User: A phenylalanine on one strand of my target, a DUF5131 family protein from Nostocaceae, lies against the first helix of a 66-residue minibinder.

The target sequence is: MADKRIPILLQIPASLRFLSCEPLLEEITLSRYHSNGIGYLAHKIKCSNCGITGINPPDKYYQYCWQCYAKMSWLEPTISWVICGGESGPQSRPCHIEWIESIVRQCQADNTPVFVKQLGANTHHQGQRFKIRDKKGGEIEEFPEHLRIREFPLLVGD

The starting binder is: MKVIVLYFMSGDDDDLSLDDLKEYLSILKKHFKLSSEAIVKFLDRFEEETRRTGRAPRIALAEVHN

Backbone model:
Amino acid sequence: MADKRIPILLQIPASLRFLSCEPLLEEITLSRYHSNGIGYLAHKIKCSNCGITGINPPDKYYQYCWQCYAKMSWLEPTISWVICGGESGPQSRPCHIEWIESIVRQCQADNTPVFVKQLGANTHHQGQRFKIRDKKGGEIEEFPEHLRIREFPLLVGD
Amino acid sequence: MKVIVLYFMSGDDDDLSLDDLKEYLSILKKHFKLSSEAIVKFLDRFEEETRRTGRAPRIALAEVHN
């Protein structure tokens, strides 16, 4: 589904594009290329000296221009913000903390802000039920420390 | 400013519930200082698109005006 929906999102004219990965029902890969060869979380990059442009794929970063060796600058992200969380409510399906960890790692690798909203009502870690007090698993103090991440994107017009 | 949300679910065709949408909009309103008018306009568009297509939209547009 991501392979069909994200390319459509990228074609719609907008100042900012947010990705809401909720409810999480399986591990999701955001570092794959979409049909035009650009990764979902990639950034456009541009050399400030010679103007050559490129795309920074999720697994690789070009720090220096291959033409003139000046430092590349990041021009704009393709996705500005990712929100993720597990399912809440009656009969919530399992959400594994490892799925949330995967999204966080992918976003951090591409310097994409990520907001961990909730673990869900049926949270699992390492194959076992993860005990939470909050009904939605949304109390940040109950998250594993490395998942206490609630970043926001910068908005144009501040 | 136009903000687009792709509501991404990895399972079968589950629709975005109104309760989930309201919680998401509450986060946006608080952080981005959106007016109540902007929230109402978003919800009106969401409901209209749902009625027109019979399904909750998977891509939703919010306009933020400074």

What holds them together?

Expert: The binder's first helix covers that residue, Phe18, along with the target's Trp81, Phe115 and Phe152, while its first strand makes mostly light contact. All structures and binding outcomes here come from computation, not measurement.

User: What happens with binder edits Tyr7 to Phe, His31 to Tyr and Arg58 to Gln?

Expert: They are predicted to impair binding. Originally, strand residue Tyr7 grazes target Arg5 and Ser20, helix residue His31 meets target Phe152, and loop residue Arg58 sits against the like-charged Arg5. The variant cannot be placed reliably, leaving the cause unclear.

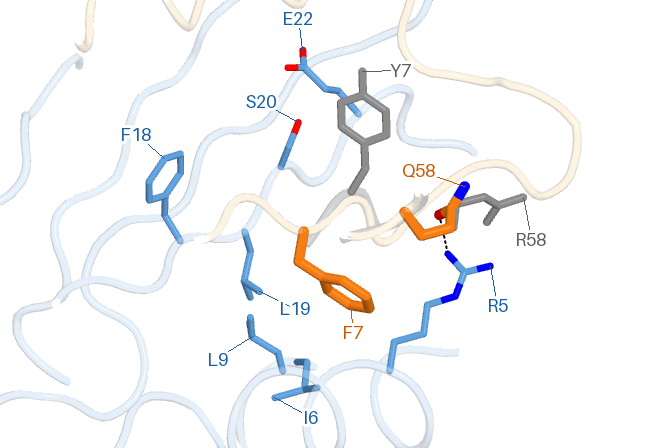
Tyr7 to Phe and Arg58 to Gln near target Arg5 and Ser20, with old side chains gray, new ones orange and target residues blue. In every panel, a dashed line is a polar contact in that particular model; the text counts only contacts that most of the models share.

User: And Ile4 to Val, Val5 to Tyr and Met9 to Pro?

Expert: Predicted binding is about unchanged, so the start remains the incumbent, the best design so far. Val4 makes backbone hydrogen bonds with target Leu16 and Phe18, and Tyr5 rests on Phe18. Losses elsewhere, including binder Phe32's contact with that ring, may offset this.

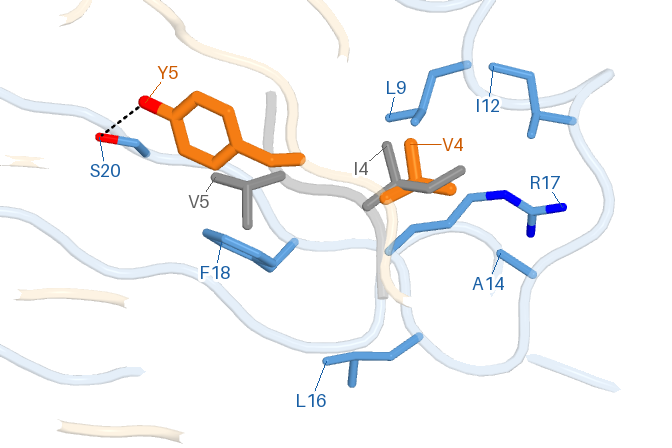
Ile4 to Val and Val5 to Tyr beside target Leu16, Arg17 and Phe18.

User: What about Leu6 to Val, Phe8 to Tyr and Arg58 to Gln?

Expert: This variant is predicted to leave binding much the same, and is not kept. Val6 meets target Phe18, Tyr8 hydrogen-bonds to target Glu22's backbone, and Gln58 removes a like charge near target Arg5. However, binder Glu23 loses its salt bridge to target Lys136.

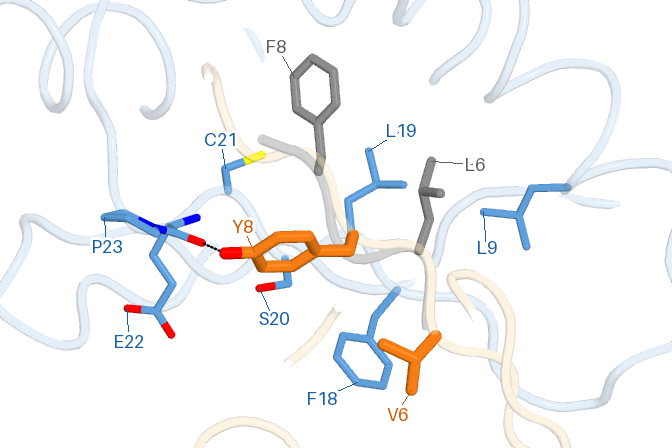
Phe8 to Tyr and Leu6 to Val with target Phe18, Ser20 and Glu22.

User: His31 to Phe alone?

Expert: That is predicted to destabilize the complex. Histidine lies against target Phe152, whereas phenylalanine yields no dependable binding arrangement. Together with the earlier tyrosine variant, this suggests that larger rings fit this helix position poorly.

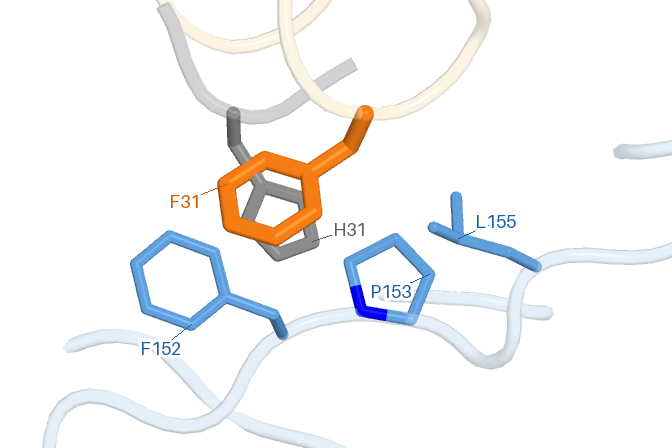
His31 to Phe near target Phe152, Pro153 and Leu155.

User: And its neighbor, Phe32 to Ile?

Expert: The edit is predicted to diminish binding. Phe32 spans target Phe18, Pro153 and Leu155. A shorter, branched side chain may cover that hydrophobic patch less well, though the variant's placement is too uncertain to tell.

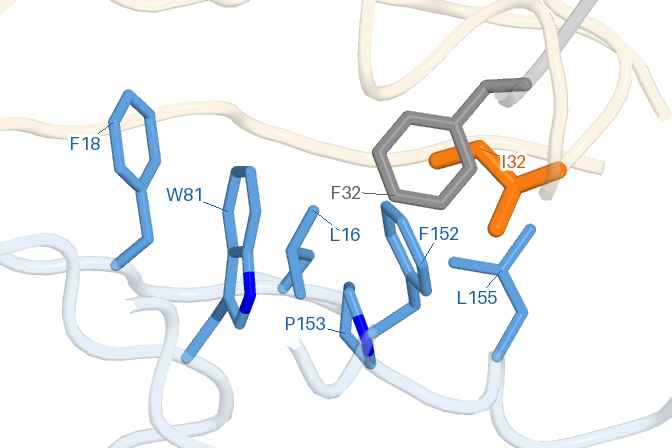
Phe32 to Ile among target Phe18, Trp81, Pro153 and Leu155.

User: How do Val5 to Ala, Tyr7 to Met and Leu28 to Ile fare?

Expert: They are predicted to stabilize the complex, making this the incumbent. Strand positions that only brushed the target now form backbone hydrogen bonds: Ala5 with target Leu16 and Phe18, Met7 with target Phe18 and Ser20. Flexible Met7 also nestles against target Arg5, Leu9 and Leu19. In the helix, Ile28 keeps target Trp81 but leaves Phe18. Strand pairing plausibly explains the gain, though no edit is isolated.

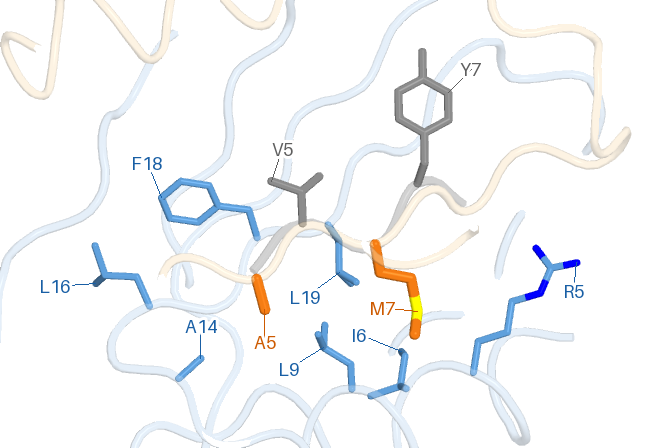
Tyr7 to Met and Val5 to Ala beside target Leu9, Leu16, Phe18 and Leu19.

User: From there, Leu6 to Phe, His31 to Pro and Ala62 to Ile?

Expert: These are predicted to improve binding, and all carry forward. Phe6 and Pro31 retain their predecessors' partners, target Phe18 and Phe152 respectively, while position 62, on the second strand, has no consistent target contact either way. Binder Phe32 gains target Trp81, but the contacts do not clearly explain the improvement.

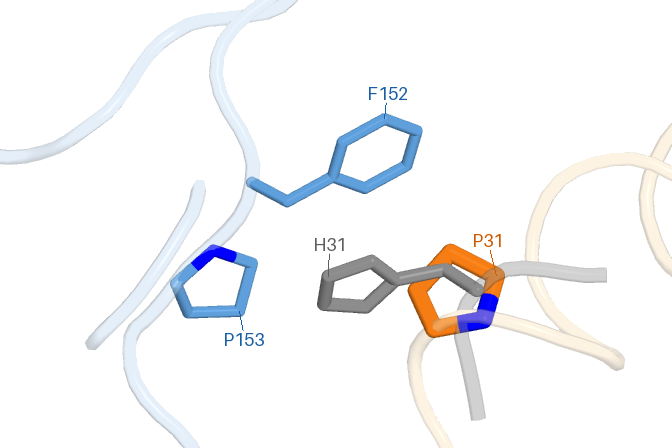
His31 to Pro beside target Phe152 and Pro153.

User: What of Ile4 to Tyr, Phe8 to Leu and Arg58 to Lys?

Expert: The combination is predicted to impair binding severely. Tyr4 keeps target Leu16 but trades Phe18 for Ser15 and Leu155. Leu8 swaps packing on target Ser20 for a backbone hydrogen bond to target Arg5, near which Lys58 remains positive. The binder shifts, perhaps to accommodate tyrosine, and its Met7 loses target Ile6 and Leu19.

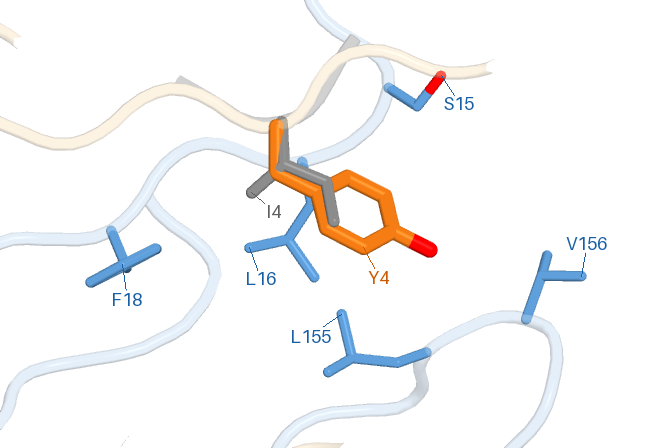
Ile4 to Tyr near target Ser15, Leu16, Phe18 and Leu155.

User: Met9 to Leu, Glu23 to Tyr and Pro31 to Leu?

Expert: Together they are predicted to diminish binding. In the loop, Leu9 keeps most of methionine's partners. In the helix, uncharged Tyr23 forfeits salt bridges to target Lys117 and Lys136, and Leu31 moves from target Phe152 to Pro153. Any of these edits could contribute.

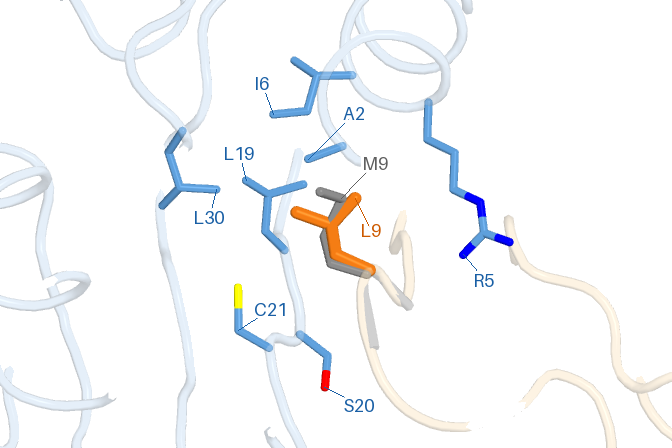
Met9 to Leu among target Ile6, Leu19 and Cys21.

User: How about Val3 to Asp, Ala5 to Val and Met7 to Leu?

Expert: These strand edits are predicted to destabilize the complex greatly. Asp3 loses valine's packing on target Ala14, yet Val5 adds hydrophobic contacts and Leu7 keeps methionine's partners. The contacts explain little; the new charge or the branching may suit this strand poorly.

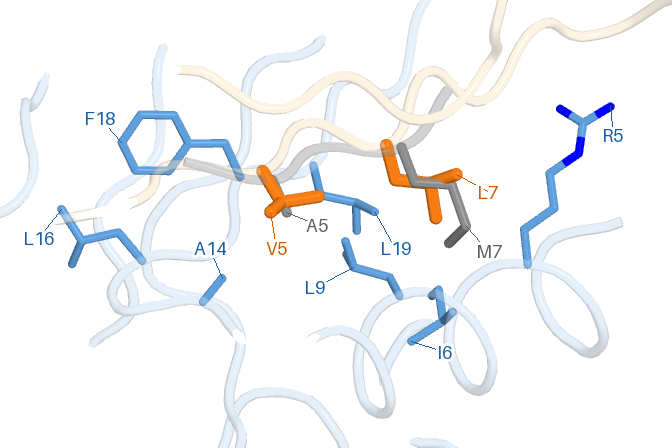
Met7 to Leu and Ala5 to Val near target Leu9, Ala14 and Leu19.

User: What does Met9 to Leu do by itself?

Expert: It is predicted to diminish binding sharply. Met9 lies against target Ile6, Leu19, Ser20 and Cys21, and with leucine no trustworthy arrangement emerges. This spot may need methionine's slender, unbranched chain.

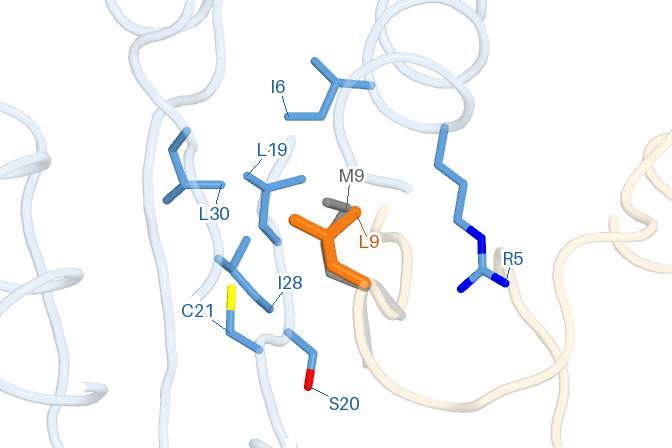
Met9 to Leu with target Ile6, Leu19, Ser20 and Cys21.

User: And Met7 to Ala, Phe8 to Lys and Met9 to Leu together?

Expert: That variant is predicted to impair binding greatly. Ala7 keeps its backbone bonds but loses target Arg5, Ile6 and Leu19. Lys8 hydrogen-bonds to target Arg5 and Glu22, and Leu9 stays packed, but the binder shifts and its helix loses contacts with target Ile83 and Phe152. Replacing both methionines may loosen its anchoring.

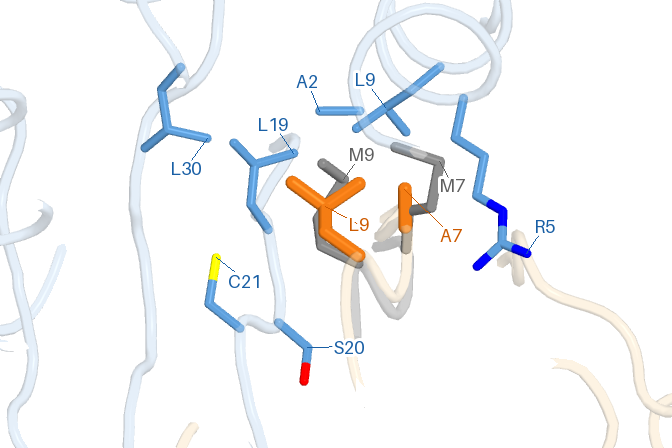
Met9 to Leu and Met7 to Ala near target Leu9, Leu19 and Cys21.

User: What does Phe8 to Lys do by itself?

Expert: It is predicted to boost binding strongly, and joins the incumbent. Position 8 exchanges packing on target Ser20 for a hydrogen bond from its backbone to target Arg5. Binder Val3 gains a backbone bond with target Leu16, and binder Ser10 reaches target Cys21. Removing the ring may let the strand settle. Still, the earlier Leu8 and Lys8 variants also make the Arg5 bond, so it guarantees nothing.

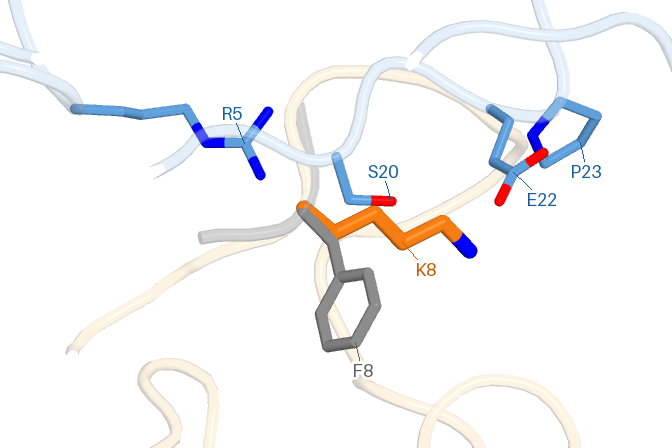
Phe8 to Lys beside target Arg5, Ser20 and Glu22.

User: With Lys8 in place, what about Met9 to Leu?

Expert: Here it is predicted to destabilize the complex severely. Leucine touches the same target residues, Ala2, Arg5, Ile6, Leu19 and Cys21, while binder Phe32 loses target Trp81. The local contacts cannot explain the drop, which suggests that side-chain shape matters.

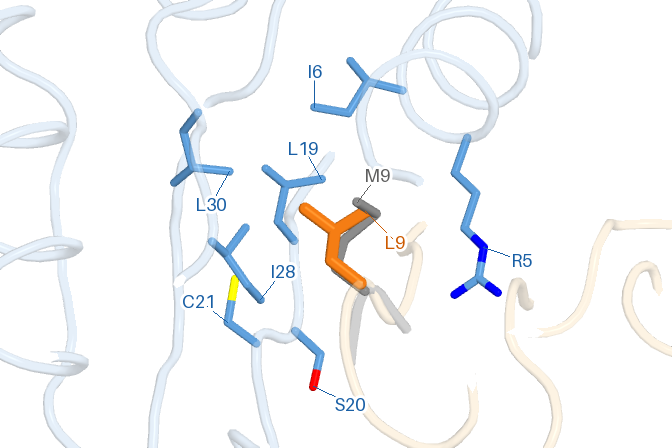
Met9 to Leu amid target Arg5, Ile6, Leu19 and Cys21.

User: Ala5 to Asn, Phe6 to Trp and Glu23 to Lys?

Expert: They are predicted to diminish binding drastically, and the binder's position becomes uncertain. Ala5 and Phe6 lie along target Phe18, where larger residues may crowd the strand. Lys23 replaces the salt-bridge partner of target Lys117 with a charge likely to repel it.

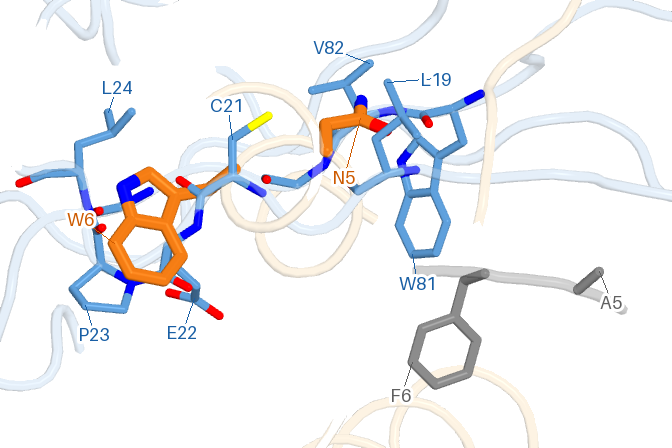
Ala5 to Asn and Phe6 to Trp, overlaid on the incumbent's pose, with target Leu19, Trp81 and Ile83.

User: What comes of Ala5 to Val, Met7 to Tyr and Pro31 to His?

Expert: This set is predicted to impair binding heavily. Val5 adds target Leu9, Ile12 and Ala14, Tyr7 hydrogen-bonds to target Arg5, and His31 keeps target Phe152. Binder Lys8 and Met9 both lose Arg5, however, so the added bulk may disturb its neighbors.

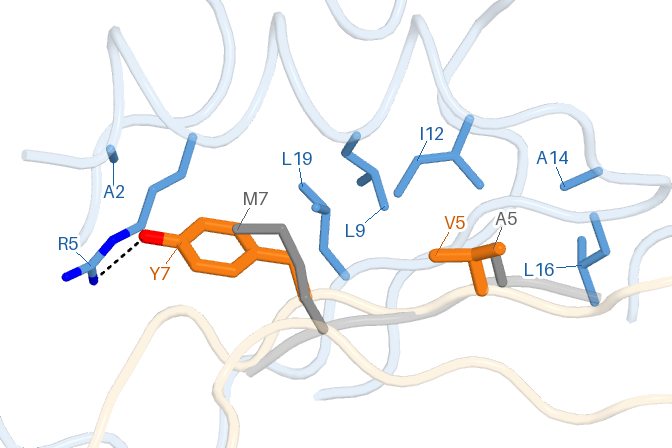
Met7 to Tyr and Ala5 to Val near target Arg5, Leu9 and Ile12.

User: And Lys2 to Tyr, Lys8 to Trp and Gly11 to Val?

Expert: These are predicted to destabilize the complex greatly. Tyr2 drops a hydrogen bond to target Val156, and Trp8 loses the one to target Arg5. In the loop, Val11 touches target Leu25 and Glu26 but gives up glycine's backbone bond with target Pro23. The new packing apparently cannot replace those bonds.

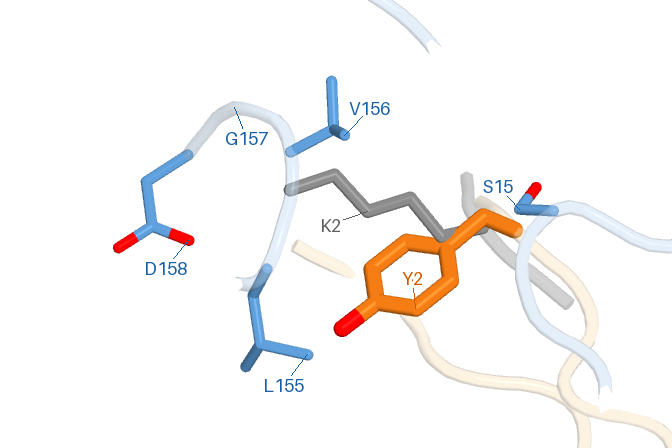
Lys2 to Tyr beside target Ser15, Val156 and Gly157.

User: Pro31 to Leu on its own?

Expert: Leucine there is predicted to diminish binding. It keeps target Phe152 and adds Trp81 and Pro153, but binder Ile28 and Phe32 both lose Trp81, and Phe32 also loses Pro153. The larger side chain seems to compete with its own neighbors.

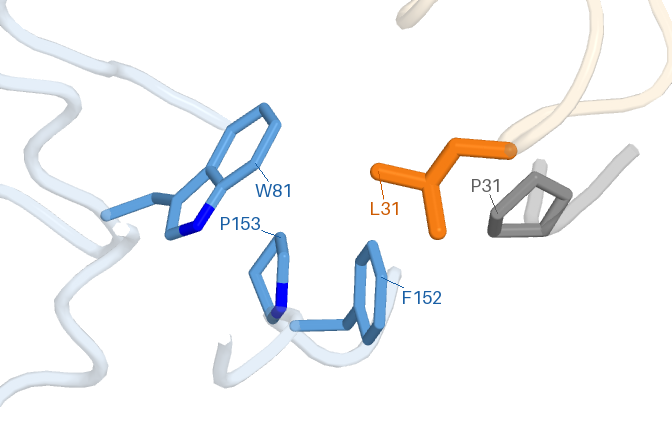
Pro31 to Leu among target Trp81, Phe152 and Pro153.

User: What about Gly11 to Ala, Glu23 to Asp and Ile27 to Arg?

Expert: They are predicted to impair binding severely, with no reliable placement. Ile27 lies against target Phe115, Lys117 and Phe152, a hydrophobic and positive setting that probably disfavors arginine. Shorter Asp23 may miss Lys117, and Ala11 may disturb the loop's bond to target Pro23.

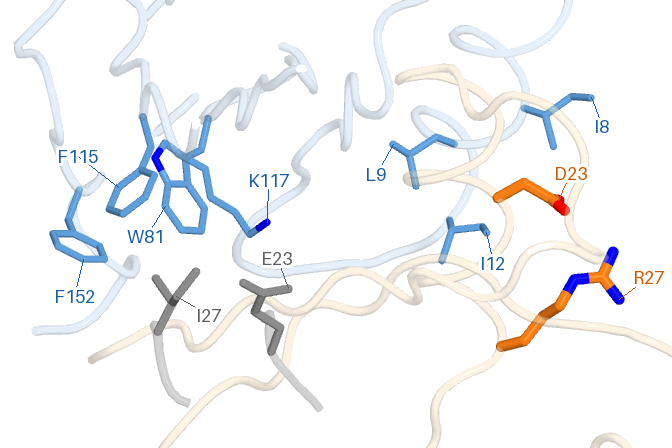
Ile27 to Arg and Glu23 to Asp, overlaid on the incumbent's pose, with target Phe115, Lys117 and Phe152.

User: Which design is best overall?

Expert: The one carrying Val5 to Ala, Leu6 to Phe, Tyr7 to Met, Phe8 to Lys, Leu28 to Ile, His31 to Pro and Ala62 to Ile. This combination is predicted to improve binding greatly over the start, with a confidently modelled interface.

Its sequence is: MKVIAFMKMSGDDDDLSLDDLKEYLSIIKKPFKLSSEAIVKFLDRFEEETRRTGRAPRIALIEVHN

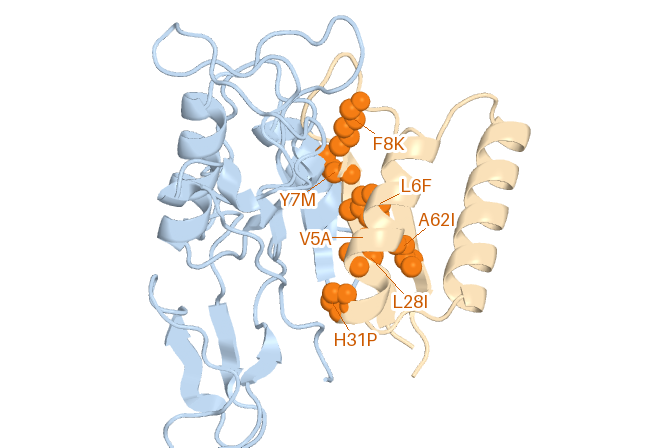
The whole final complex, target pale blue and binder pale orange, with side chains that differ from the start as orange spheres.

User: So what does this target want from a binder?

Expert: The predictions favor a strand whose backbone pairs with target Ser15 through Ser20. On the binder, that goes with hydrophobic Ile4 and Phe6 against target Phe18, small Ala5, and flexible Met7 and Met9 around target Leu19, followed by Gly11 in the loop. Single edits most clearly support methionine over leucine at 9 and lysine over phenylalanine at 8.

In the binder's helix, they favor acidic Glu23 facing target Lys117, and hydrophobic Ile27 and Ile28, compact Pro31 and aromatic Phe32 over the patch around target Trp81 and Phe152.

They disfavor leucine at binder position 9, leucine or phenylalanine at 31, and isoleucine at 32. Combined edits also caution, less conclusively, against bulkier residues at 4, 5 and 11, and positive charge at 23 or 27. Extra contacts that cost neighboring residues their own are best avoided.